Side-chain requirements for a nanobody against ribonuclease P protein

An exposed patch of hydrophobic side chains bordered by charges poses a double problem: a binder must cover the nonpolar surface while providing for the polar groups that it separates from water. Such a site occurs on the ribonuclease P protein component from Actinomycetota, where aromatic and aliphatic residues of a helix and neighbouring strands lie among arginine, lysine, aspartate and glutamine side chains. A script introduced mutations into a nanobody (VHH) directed at this site, and each variant was compared with the best design up to that point, the current lead. All structures and binding outcomes described here were computed, not measured. Residues are numbered sequentially along each chain, without an antibody numbering scheme.

Target sequence: MTRANGVQVQSRDVQRVFDEGRPVHGRRVVVFLASGTGAAAFVAGRKVGNAVTRNRARRILRAAWLEVAPGIGNGHDAVLVAREAIRGAKTQDLVAEMTQLLRGEITHP

Starting nanobody: EVQLVESGGGLVQAGESLRLSCAASGSDDEFFIMGWYRQPPGKQREGVAAIIFDVFTSYAESVKGRFAISKANAKNTVYLQMNSLRPEDTAVYYCKVVDLDSFYWGQGTQVTVSS

The predicted pose of the binder on its target:
């Protein structure tokens, strides 16, 4: 797990986002948002698939988040959880989904 | 519907051990967080330990080295091994589980540690 500036995110930070944050439910992803400094973590559970499939899911989430996150600013920490439906999706599918899910958080056109 | 059954609480002397368990039933979904929280007398509920995605474990600083969290995936059951108990560990202990849809809390189990 990595902060936006490359600093390693600790498990305590992930737990805090789950404990204090609000879930935003999508078809392929759930985004948990809490107040923070721009850190993000990308996770995939067993229902997504085997290790190769989970690794791809995390990479897709990360790539899509990097495109979307500048629009919501540095005031949040996020944990992005892949759902089973992410299988077969491409990064741009997740960009579109995340943009729609987080439109109330976007601060700059 | 998800139901949580906590057990293992009780009254013990300082320095002794207890093992809490929390069994989750009523869902076929994966629980990606399973953890323990406690509410000491007159205080707010605080986090104790959690397992996140079978990858990360988290502990409150006050319990590190004394408490150990573990999980039995096949049983959807989380455990808290509490060693070297102290009077300040006295609290109602709650399990919390999280799936992609909701958070679920147990009813709580009392742990009382006498000096």

1. The first variant, I33L, altered a CDR1 isoleucine that rested against target Phe18. The mutation was predicted to be tolerated, with no clear gain, and the starting design remained the current lead. Leucine kept the Phe18 contact, as might be expected of an isomer with similar volume and hydrophobicity.

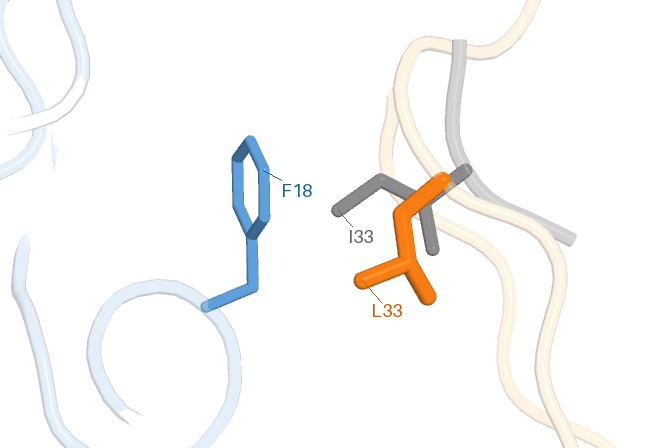
I33L beside target Phe18, with the old side chain in gray, the new one in orange and target residues in blue. Dashes in these pictures mark polar contacts in a single prediction; a bond that most other predictions lack is treated as absent in the text.

2. L100Q replaced a CDR3 leucine that lay against target Val30, Val81 and Arg83 and hydrogen-bonded through its backbone to target His25. The variant was less likely to bind, by the model, and was set aside. It could not be placed reliably on the target, possibly because a polar amide is a poor partner for valine side chains.

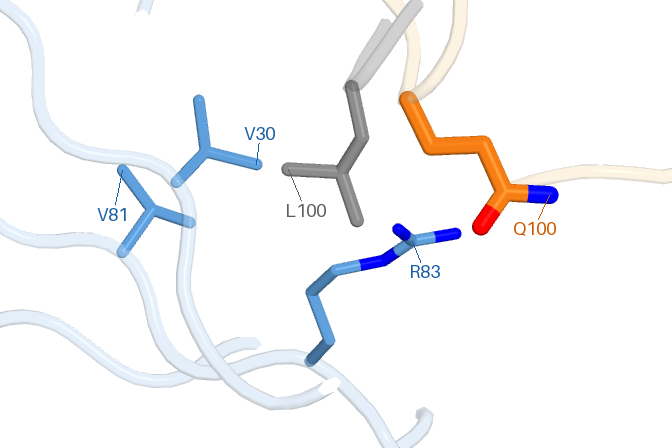
L100Q laid onto the earlier design's pose, with target Val30, Val81 and Arg83.

3. F56K+S58K changed CDR2, where Phe56 touched target Met1 and Ser11, and Ser58 hydrogen-bonded to target Gln15. Predicted affinity decreased, and the current lead stood. No dependable binding geometry emerged. Added positive charge near target Arg12 may have been unfavorable, although neither lysine was examined alone.

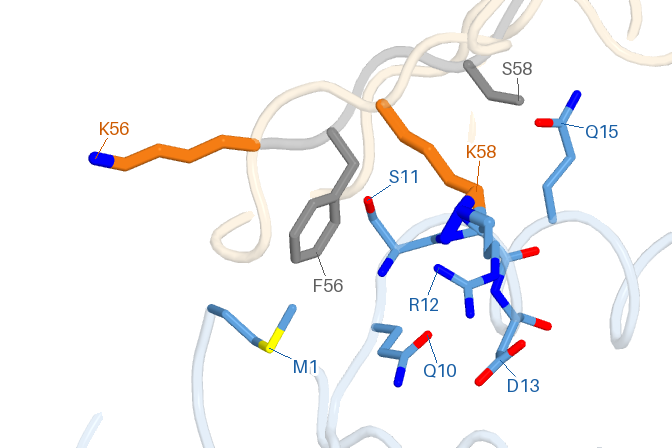
F56K+S58K near target Met1, Ser11, Arg12 and Gln15.

4. I33L+D54G+L100I involved the binder's Ile33, against target Phe18; Asp54, in a salt bridge with target Arg46; and Leu100, on the patch around target Val30. The combination was predicted to stabilize the complex and became the current lead. Leu33 touched target Gln15 as well as Phe18, Ile100 lay on target Val30 and Arg83, and Gly54 made no persistent contact. Elsewhere, binder Lys96 gained a hydrogen bond to the target Phe18 backbone, and binder Phe53 exchanged target Val81 for Val14. The Asp54 salt bridge thus appeared dispensable, but the gain could not be assigned to one mutation.

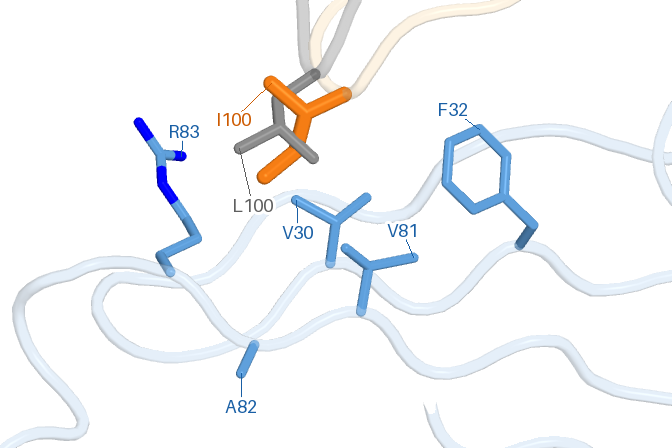
L100I among target Val30, Phe32, Val81, Ala82 and Arg83.

5. In F56S+K96Y, the residues replaced were Phe56, which touched target Ser11, and CDR3 Lys96, which donated the hydrogen bond to the target Phe18 backbone. The pair was predicted to be severely damaging and was discarded. The model found no convincing pose. Tyrosine lacks the charge that suits lysine to the vicinity of target Asp19, and serine covers far less surface than phenylalanine, so either could have been responsible.

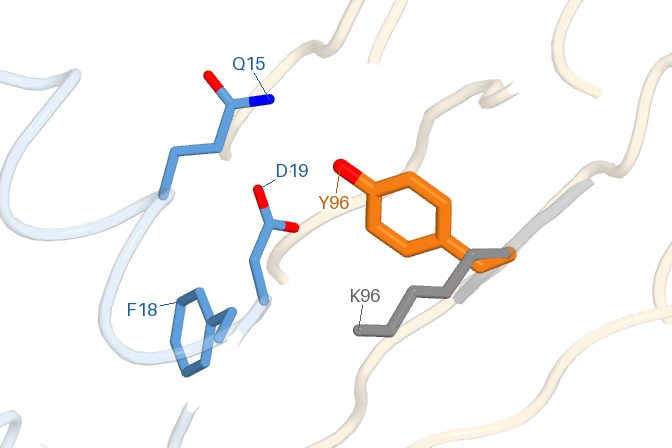
K96Y laid onto the earlier design's pose, with target Gln15, Phe18 and Asp19.

6. F32L acted on the binder's Phe32, a CDR1 residue seated against target Phe18, Phe32 and Val81. Predicted affinity increased, and this variant took over as the current lead. Leucine retained the same partners, while binder Asp101 gained a salt bridge to target Arg83. A smaller hydrophobic side chain may have fitted the patch more comfortably and allowed CDR3 to settle closer.

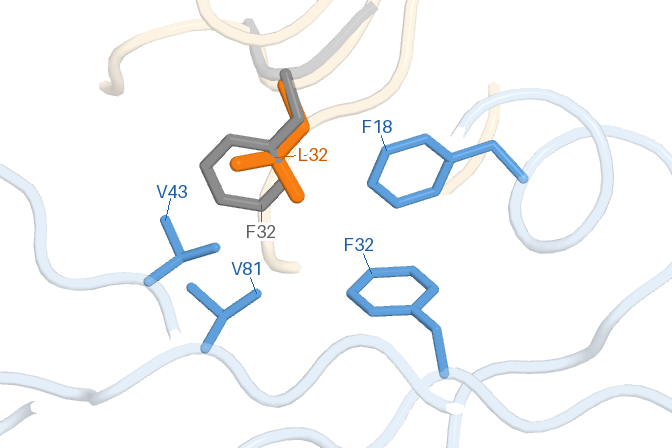
F32L against target Phe18, Phe32, Val43 and Val81.

7. F103L exchanged a CDR3 ring that contacted target Phe18, Pro23 and Phe32. The variant was about as likely to bind as the current lead, by the model, so phenylalanine was kept. Leucine reached only target Pro23, suggesting that the aromatic contacts at this position contributed little.

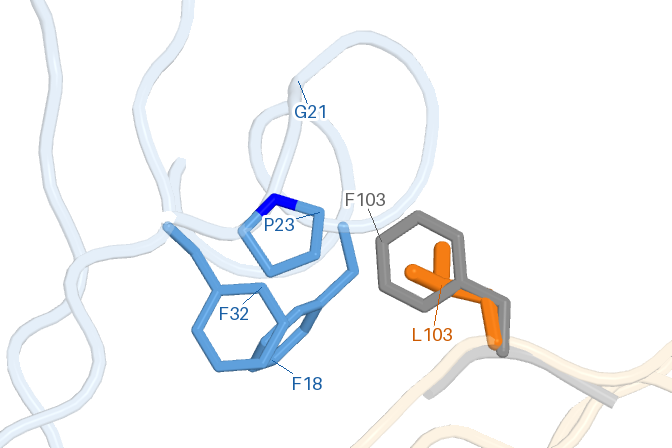
F103L with target Phe18, Gly21, Pro23 and Phe32.

8. F53R+D99E altered CDR2 Phe53, which covered target Val14, Phe18 and Val43, and CDR3 Asp99, which only grazed target Phe32. These mutations were expected to hurt considerably and were not retained. Arg53 kept only the Val43 contact, Glu99 remained marginal, and binder Asp101 lost its backbone hydrogen bond to target His25. Placing a charge on a nonpolar surface was the likelier cause, since the change at 99 was conservative and peripheral.

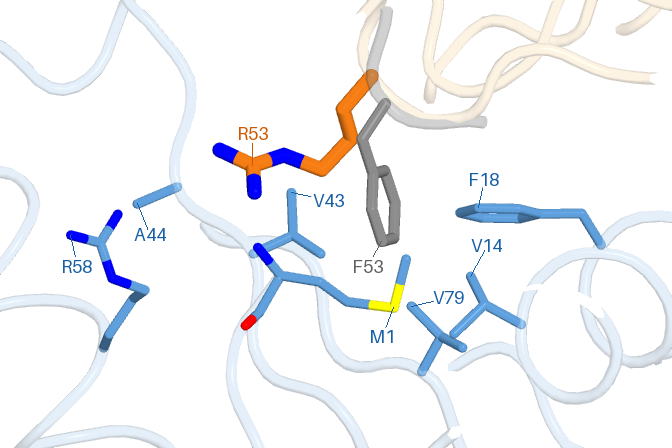
F53R with surrounding target residues, including Val14, Phe18, Val43 and Arg58.

9. E30I+I52L replaced CDR1 Glu30, which formed a salt bridge with target Arg46 and a hydrogen bond to its backbone, and CDR2 Ile52, which lay along target Ser11, Val14 and Gln15. The pair was predicted to destabilize the complex greatly, leaving the current lead in place. Ile30 scarcely reached Arg46, whereas Leu52 preserved the isoleucine's contacts and added target Phe18. Loss of the carboxylate therefore seemed the more probable explanation.

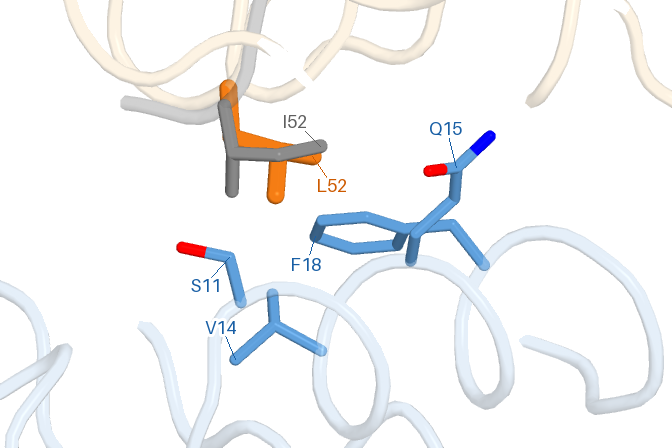
I52L beside target Ser11, Val14, Gln15 and Phe18.

10. D29S+L33I+V98A affected Asp29, salt-bridged to target Lys47; Leu33, against target Phe18; and Val98, against target Phe18 and Phe32. Predicted affinity decreased sharply, and the variant was dropped. Its position on the target was uncertain. Because isoleucine and leucine had earlier been interchangeable at 33, suspicion fell on the reduced cover offered by Ala98 and the loss of the Lys47 pairing.

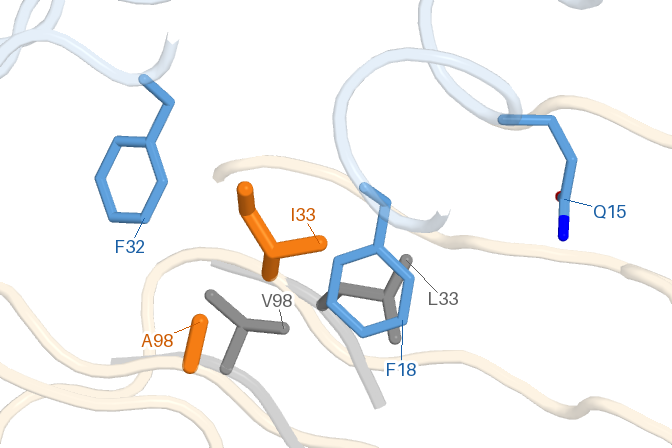
L33I+V98A with target Gln15, Phe18 and Phe32.

11. L32F+S58G changed Leu32, on target Phe18, Phe32 and Val81, together with Ser58, the hydrogen-bond partner of target Gln15. By the model, this variant was much less likely to bind, and it was not pursued. The restored ring met the same residues as leucine, but Gly58 hardly touched Gln15, and binder Lys96 lost a salt bridge to target Asp19. Undoing the gain of variant 6 probably compounded the removal of the serine hydroxyl.

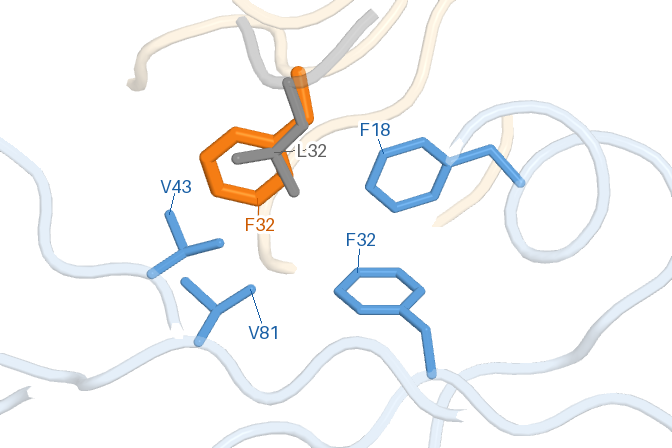
L32F against target Phe18, Phe32, Val43 and Val81.

12. D29Y+F53L replaced Asp29, which was ion-paired with target Lys47, and Phe53, which rested on target Val14, Phe18 and Val43. The combination was predicted to be advantageous and was adopted as the current lead. Tyr29 lay against Lys47 without a salt bridge, and Leu53 kept the ring's partners. Tyrosine can shield the aliphatic stem of a lysine, and leucine may have nested better among the valines, but their contributions were not separated.

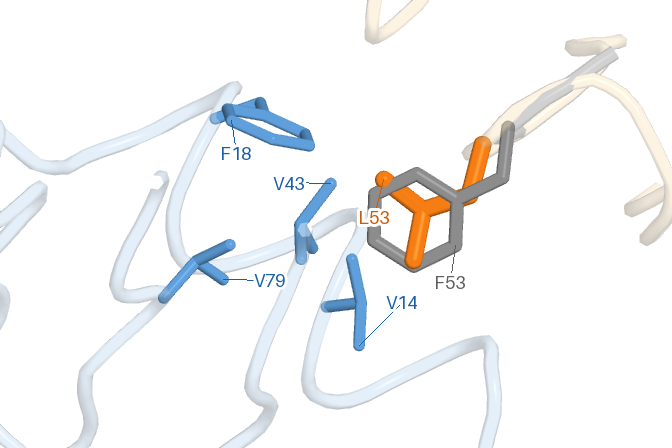
F53L with target Val14, Phe18, Val43 and Val79.

13. L53T next altered that leucine alone, at its seat on target Val14, Phe18 and Val43. The mutation was predicted to be highly damaging, and leucine stayed. Threonine held no lasting contact, and the nanobody shifted, taking its Leu32 away from target Phe18 and Phe32. A short, partly polar side chain apparently could not anchor CDR2 on this surface.

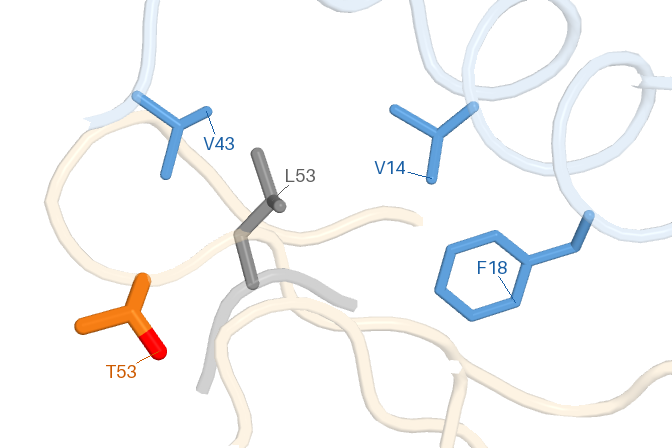
L53T with target Val14, Phe18 and Val43.

14. L32S substituted the CDR1 leucine that covered target Phe18, Phe32 and Val81. Predicted affinity decreased steeply, so the current lead was unchanged. No well-defined complex was obtained. Serine presumably left the patch unfilled, indicating that the benefit of leucine over phenylalanine did not extend to a small polar residue.

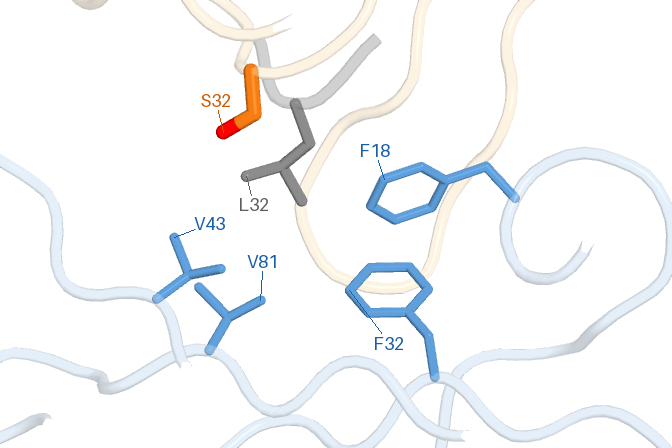
L32S laid onto the earlier design's pose, with target Phe18, Phe32, Val43 and Val81.

15. K96G+D99E+D101Q changed CDR3, where Lys96 engaged target Asp19 and the Phe18 backbone, Asp99 brushed target Phe32, and Asp101 bonded to target Arg83 and, through its backbone, His25. The set was expected to hurt badly and was rejected. The model could not settle on a pose. Removing the charges that paired with Asp19 and Arg83 was a plausible cause, though glycine may also have loosened the loop.

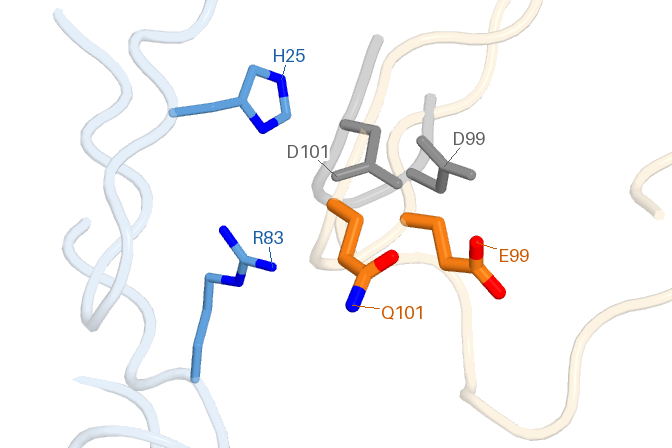
D99E+D101Q near target His25 and Arg83.

16. S58N modified the CDR2 serine that hydrogen-bonded to target Gln15. It was expected to help, and the variant became the current lead. Asparagine kept that bond and added one to target Ser11. Its longer side chain, bearing both donor and acceptor groups, seemed able to bridge successive turns of the target helix.

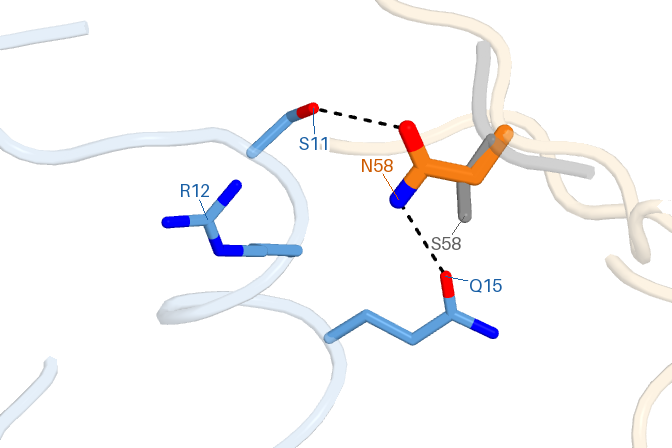
S58N beside target Ser11, Arg12 and Gln15.

17. L32F+L53Q+D101H replaced Leu32, on target Phe18, Phe32 and Val81; Leu53, on target Val14 and Val43; and Asp101, paired with target Arg83 and His25. Together they were predicted to destabilize the complex markedly and were not carried forward. The binder's new phenylalanine touched target Val43 in place of target Phe32, Gln53 lost Val14, and His101 kept the backbone bond to His25 but not the salt bridge. Poorer nonpolar packing and the missing charge may both have contributed.

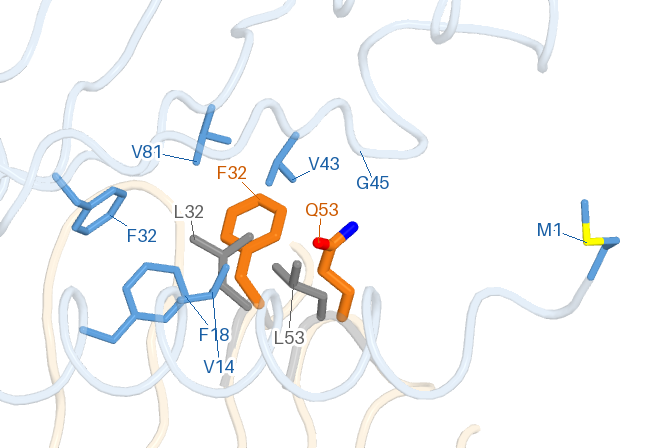
L32F+L53Q with target residues including Val14, Phe18, Phe32, Val43 and Val81.

18. Y29D+L32I+D101T altered Tyr29, against target Lys47; Leu32, on the patch around target Phe18; and Asp101, bonded to target His25 and Arg83. The variant was far less likely to bind, by the model, and did not displace the current lead. Asp29 regained its salt bridge and Ile32 kept the leucine's partners, but Thr101 lost both polar bonds, and binder Leu53 left target Val14. The loss at 101 was the most visible defect, although its effect was not isolated.

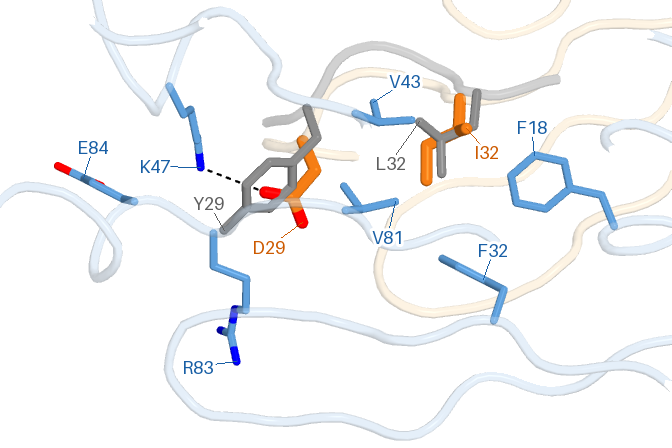
Y29D+L32I with target residues including Phe18, Phe32, Lys47, Val81 and Arg83.

The best design overall was variant 16, which carried D29Y+F32L+I33L+F53L+D54G+S58N+L100I. Its interface was modelled with confidence, and it was predicted to be much more likely to bind than the starting nanobody.

Final sequence: EVQLVESGGGLVQAGESLRLSCAASGSDYEFLLMGWYRQPPGKQREGVAAIILGVFTNYAESVKGRFAISKANAKNTVYLQMNSLRPEDTAVYYCKVVDIDSFYWGQGTQVTVSS

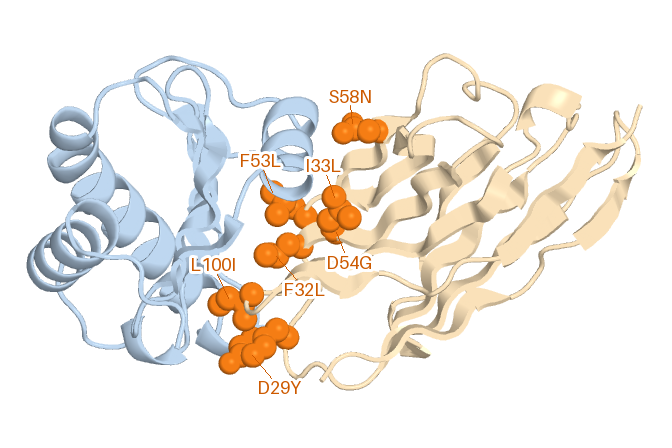
The final complex, with the target in pale blue, the binder in pale orange and side chains that differ from the start as orange spheres.

Taken together, the predictions favored medium-sized hydrophobic side chains over the target's nonpolar patch. Leucine at binder position 32 covered target Phe18, Phe32 and Val81, and leucine at 53 covered target Val14 and Val43. Binder Leu33, Ile52, Val98 and Ile100 extended this cover, while positions 33 and 103 each accepted another hydrophobic residue with little predicted change.

Around the patch, the favored design paired binder Glu30 with target Arg46, Lys96 and framework Tyr37 with target Asp19, Asp101 with target Arg83, and Asn58 with target Ser11 and Gln15. Support for the charges at 30, 96 and 101 came only from combined mutations, and the starting salt bridges at 29 and 54 were given up in variants predicted to improve. The predictions argued against polar side chains at 32, 53 and 100, a return to phenylalanine at 32 and, less certainly, the lysine pair at 56 and 58 or removal of the charges facing target Asp19, Arg46 and Arg83.